Student: The target is an FHA domain-containing protein: MAILAQLVDDVVVSKFDLKPGQLTIGRHPDNDVMIDDISVSGHHAVIEVVSSKYLDGALEFFIVDKGSKNGTFINEQSVNERERLVDGDVVRLAWNKFKLIDDGGNQLASTAHVLQ

The starting minibinder is: MTDEQKAYAEGIANFLYEYDPPLETLHGMFRELVGELERKGLTRMAQVLDLIIRNQEFKEEKKEAAQ

Backbone model:
């Protein structure tokens, strides 16, 4: 299972499921995740979720900045265009923080490690 | 916010995520709670709870629009 957890004052205030495909994030209500904050661009960023070709049930995550005004960051490092995300990464869109939580591959990966 | 207030707010967010209750449930009970927090001067906690509720309302609205 993989989720994007929204953080305010270090409190998880919302959770969004991450499934293969795209999760759009921005100020416009057309996004999958709407952020009601003028500092966030209307179509700020996209999280791409891809099924791994090498590990059954595993997901890979990427974040794409769509030309945002105030930037997209991973663990406080600026994203130019597209960067890989891993479990535990903190994503910031302008001043709005989210955390990637991916534990859906642990059970399958643990079983695969034992059999391989 | 105090650690207790943070835990309370996060508990509500987790409840809404896990059980995804109908909008009718959200409007009455949670709006009264936000109002009570504001009246007691717990402004930041009320703001955080209001955000949690509004995010859940947005999710429900998108589900209805997709039908």

Every structure and binding outcome here is computed, and none comes from a measurement.

Does the binder change E10Q improve, impair or maintain binding?

Tutor: It is predicted to improve it, so this mutant becomes the working design. In helix 1, Q10 keeps glutamate's contact and backbone hydrogen bond with target V12 and also reaches V11. Binder K6 gains a salt bridge to target D10 and binder Y17 gains backbone hydrogen bonds, while binder A13, N14 and Y17 lose links to target V13, K15 and D17, respectively. Removing a negative charge near the target's D10 may be what helps.

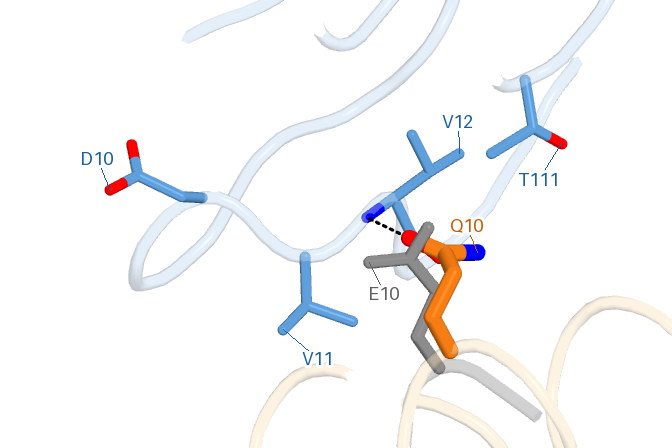
E10Q beside target D10, V11, V12 and T111, with the old side chain gray, the new one orange and target residues blue. Each close-up shows one of several predicted models, with close polar atoms joined by dashes; the text counts only contacts that most of the models share.

Student: What is the consequence of Y17F?

Tutor: A large predicted improvement, and the change is kept. The helix 1 tyrosine hydrogen-bonds to the backbone of target V12, V13 and S14. Phenylalanine gives up those bonds but extends its packing from target S14 and K15 to V12 and V13. Without the hydroxyl, the ring probably settles more closely along this strand.

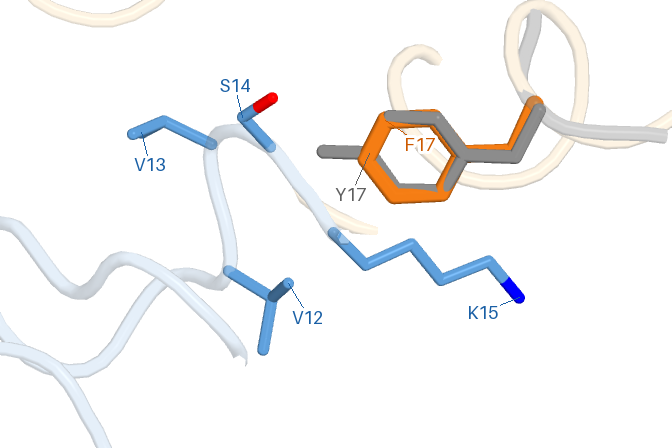
Y17F with target V12, V13, S14 and K15.

Student: How does A13E stack up against the working design?

Tutor: Far behind it in predicted binding. A13, in helix 1, only grazes target V12, and the mutant cannot be placed reliably on the target. I infer that a long, charged side chain fits poorly so near the target's valines.

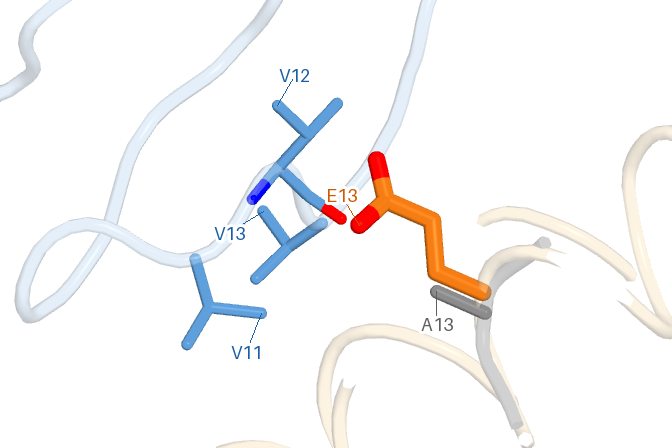
A13E laid onto the earlier design's pose, with target V11, V12 and V13.

Student: Would N55Y strengthen binding, weaken it or leave it alone?

Tutor: It is expected to weaken it. In helix 3, N55 hydrogen-bonds to target Q6 and the backbone of V13 while resting against S14. Tyrosine touches the same residues without those bonds, and binder L51 shifts from target V13 to V8. The small amide seems to satisfy polar groups that the ring merely covers.

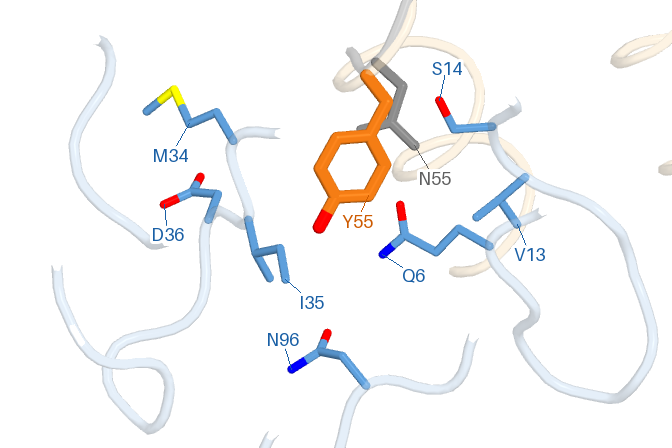
N55Y with nearby target residues, including Q6, V13 and S14.

Student: Briefly, what does A9F do to binding?

Tutor: A steep decline is predicted. A9 sits in helix 1 against target V11, and with phenylalanine there is no trustworthy model of the complex. Both residues are nonpolar, so size is the likely problem.

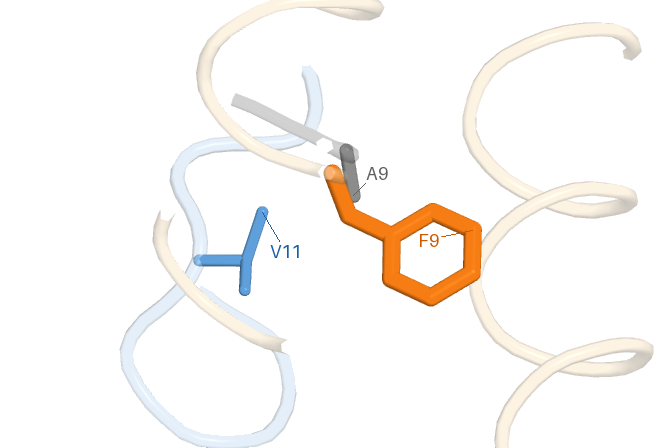
A9F with target V11.

Student: Where does V48S stand relative to the working design?

Tutor: Far behind, by prediction. V48 in helix 3 meets target V11, whereas the serine mutant's placement is uncertain. A smaller, polar side chain may undermine the hydrophobic surface that receives the target's valines.

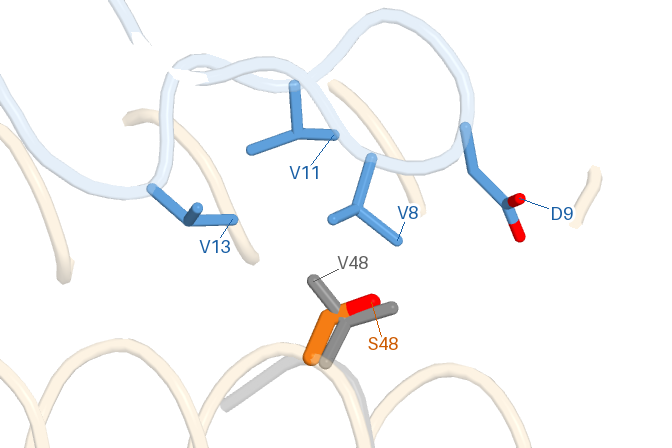
V48S laid onto the earlier design's pose, with target V8, D9, V11 and V13.

Student: Is D3E likely to improve, impair or maintain binding?

Tutor: It is predicted to maintain it, and D3 stays. Neither residue makes lasting contact with the target from the start of helix 1, and the charge is the same.

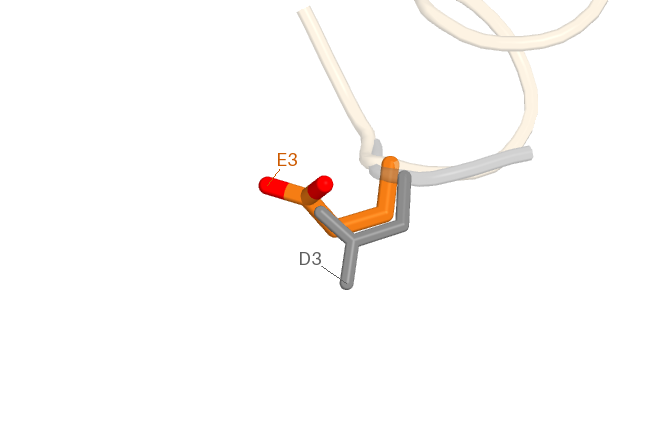
D3E, with no target residue close enough to draw.

Student: How would you sum up Q10H?

Tutor: A large predicted decline. Histidine still lies against target V11 and V12, but the hydrogen bond to the V12 backbone disappears. A strand's exposed backbone needs a precisely placed partner, which a flexible amide probably supplies better than a rigid ring.

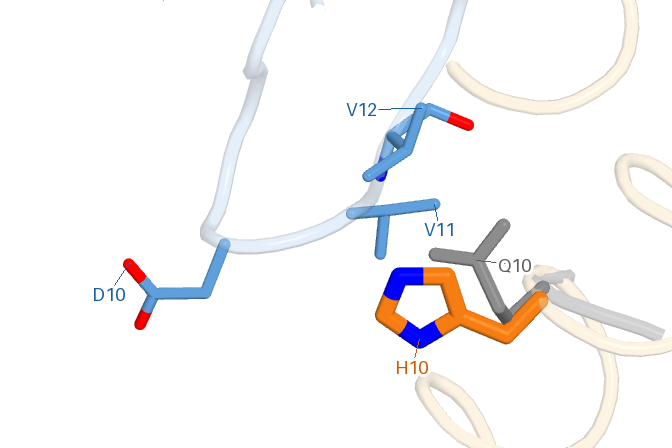
Q10H with target D10, V11 and V12.

Student: How does F30R compare with the working design?

Tutor: It comes out ahead in predicted binding, and joins E10Q and Y17F. Neither side chain at this helix 2 position steadily touches the target, and binder V48 loses its contact with target V11. The contacts do not explain the gain.

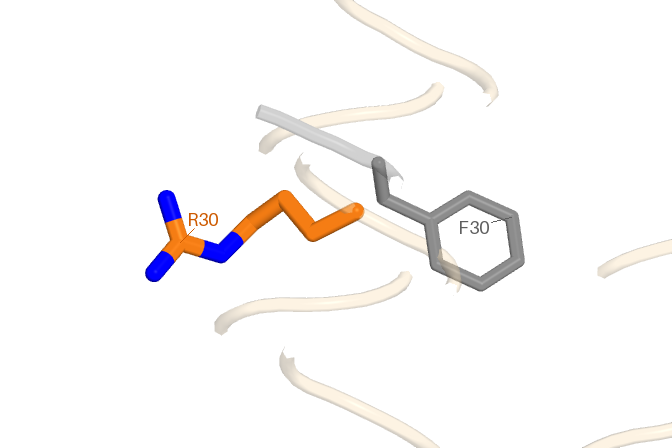
F30R, with no target residue near enough to show.

Student: Does E61R help binding, hurt it or preserve it?

Tutor: It is expected to preserve it, and the change is not adopted. Neither residue engages the target consistently from helix 3. Binder R54 loses its salt bridge to target D36, and binder K62 its hydrogen bond to the backbone of target P29, at no evident net cost.

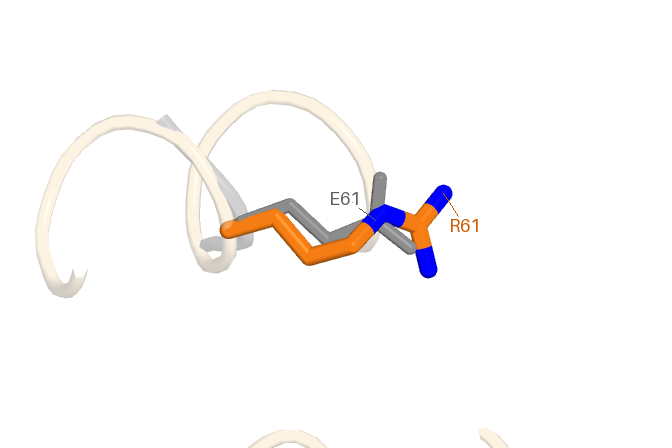
E61R, with no target residue within drawing range.

Student: What is the predicted effect of F58D?

Tutor: Decline. F58 in helix 3 rests on target P29 and M34, while aspartate finds no stable partner. The links from binder R54 to target D36 and binder K62 to target P29 also go. Since E61R tolerates those same losses, the likelier cause is replacing a ring on a nonpolar patch with a charge.

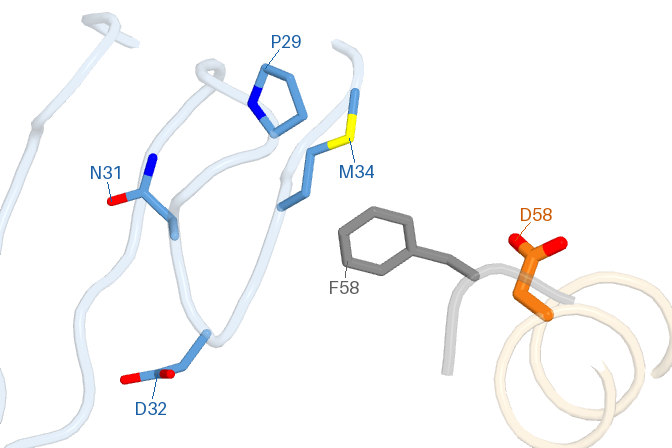
F58D with target P29, N31, D32 and M34.

Student: How does L51F fare against the working design?

Tutor: Its modelled binding falls far behind. L51 in helix 3 fits against target V13, but phenylalanine contacts V8 instead. The broad ring apparently cannot reproduce the fit of a branched leucine.

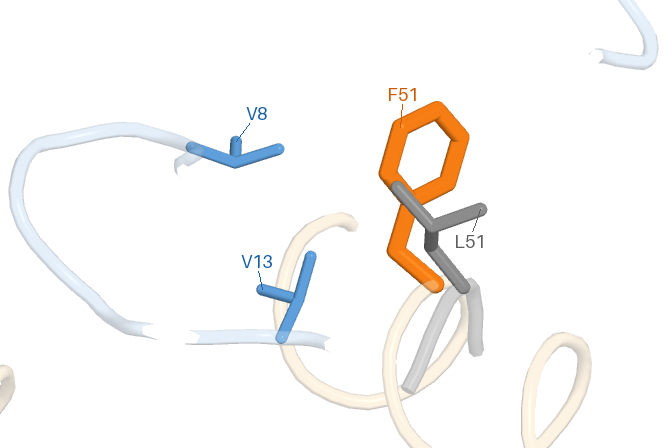
L51F with target V8 and V13.

Student: Should V48I raise, lower or maintain affinity?

Tutor: It is predicted to maintain it, so V48 stays. In the current working design, valine only brushes target V8, D9 and V13, while isoleucine makes firmer contact with V8 and V11. Taken with V48S, this suggests that nonpolar character matters here more than an extra carbon.

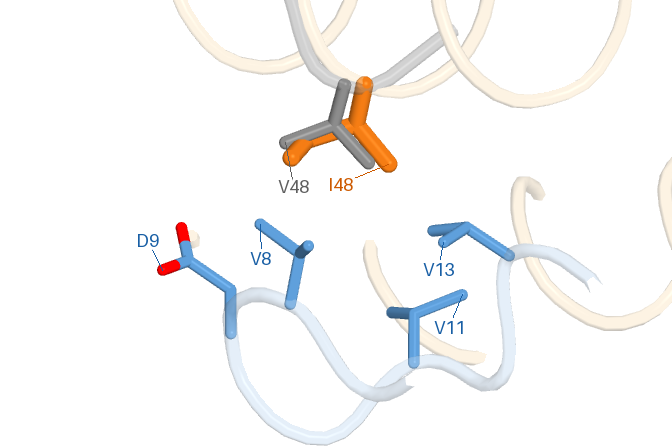
V48I with target V8, D9, V11 and V13.

Student: What is the short verdict on L51Y?

Tutor: A predicted decline. Tyrosine retains leucine's contact with target V13, adds V8 and Q6, and hydrogen-bonds to Q6. That may explain why it suffers less than phenylalanine, but the added contacts do not seem to repay the cost of accommodating a ring.

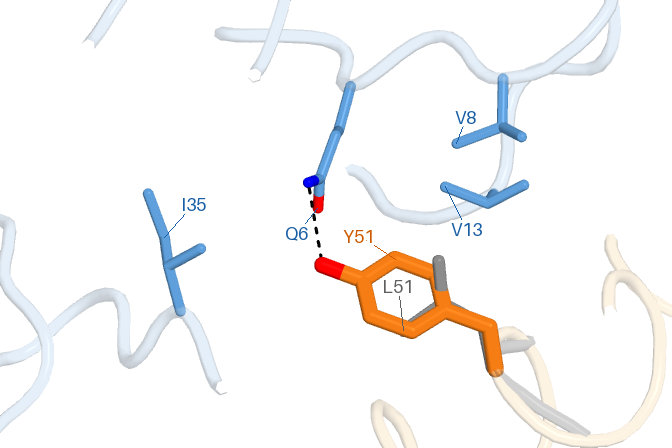
L51Y with target Q6, V8, V13 and I35.

Student: How does Q47E measure up to the working design?

Tutor: Roughly level in the predictions, and Q47 remains. Neither the amide nor the acid holds a contact with the target, so this helix 3 position appears to tolerate the charge.

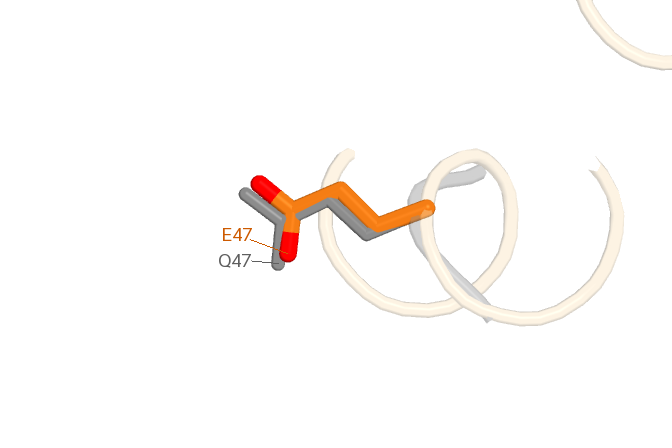
Q47E, with no target residue close enough to appear.

Student: Would you expect R54N to improve, impair or maintain binding?

Tutor: It is predicted to impair it. R54 reaches from helix 3 to form a salt bridge with D36 in a target loop, and the shorter, neutral asparagine has no lasting contact. Losing that attraction is plausibly part of the cost, though E61R loses the bridge without a penalty. That mutant keeps R54 and adds positive charge, so local charge may matter more than one particular pairing.

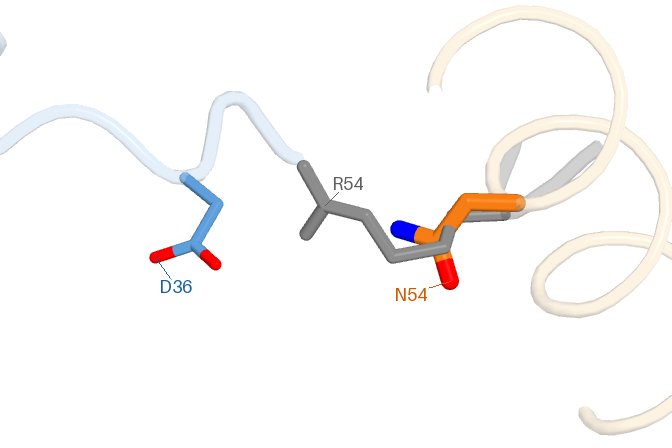
R54N with target D36.

Student: Put briefly, what follows from Q10Y?

Tutor: A large drop in predicted binding. Q10 now touches target V11, V12 and T111 and hydrogen-bonds to the V12 backbone. Tyrosine keeps only T111, and binder K62 loses its bond to target P29. As with histidine, a ring seems unable to stand in for the amide at the strand.

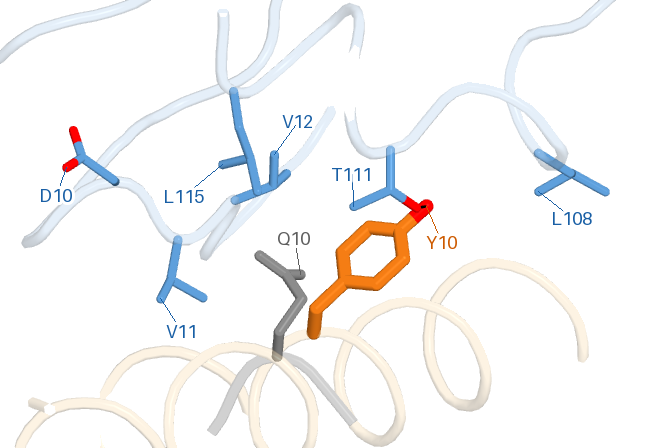
Q10Y with nearby target residues, including V11, V12 and T111.

Student: How does E24R stack up against the working design?

Tutor: About level in computed binding, so E24 stays. Neither residue has a steady target partner from helix 2. Binder K62 again lets go of the backbone of target P29, with little apparent effect.

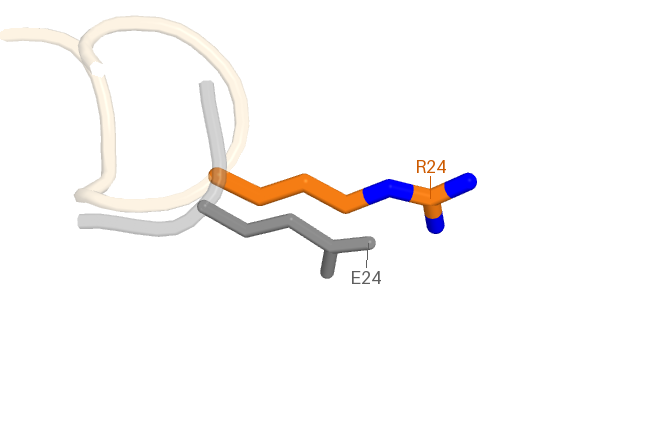
E24R, with no target residue near enough to draw.

Student: Which design is best overall?

Tutor: The one carrying E10Q, Y17F and F30R. It is predicted to bind far better than the start, and its interface is modelled with confidence. Its sequence is: MTDEQKAYAQGIANFLFEYDPPLETLHGMRRELVGELERKGLTRMAQVLDLIIRNQEFKEEKKEAAQ

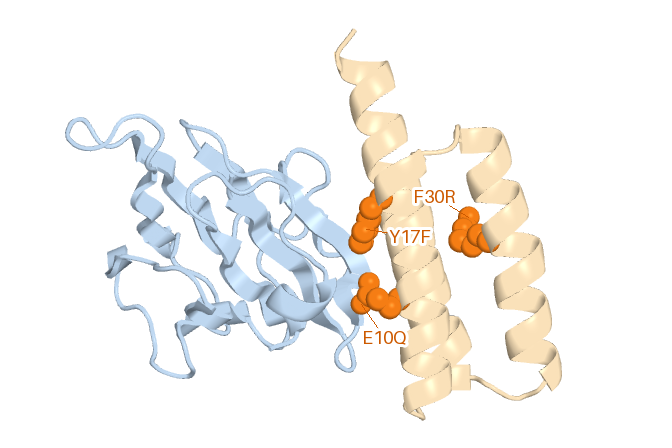
The whole final complex, with the target pale blue, the binder pale orange and the side chains changed by E10Q, Y17F and F30R as orange spheres.

Student: What does this target want from a binder?

Tutor: The predictions favor a close nonpolar fit along the target strand from V11 to F16, with well-placed hydrogen bonds to its backbone. On binder helix 1, that means small residues at 9 and 13, glutamine at 10 and phenylalanine at 17. On helix 3, it means valine or isoleucine at 48, leucine at 51, asparagine at 55 and phenylalanine at 58 to cover target P29 and M34.

Around that core, binder K6, R44 and R54 pair with target D10, D9 and D36, although only R54 is probed by a change. Binder I52, K59 and K62 also make contact but are not varied. Away from the interface, arginine is favored at 30 for unclear reasons, while 3, 24, 47 and 61 tolerate the changes tried.

The predictions argue against rings at binder positions 9, 10, 51 and 55, acids at 13 and 58, a hydroxyl at 17 or 48, and a short neutral residue at 54.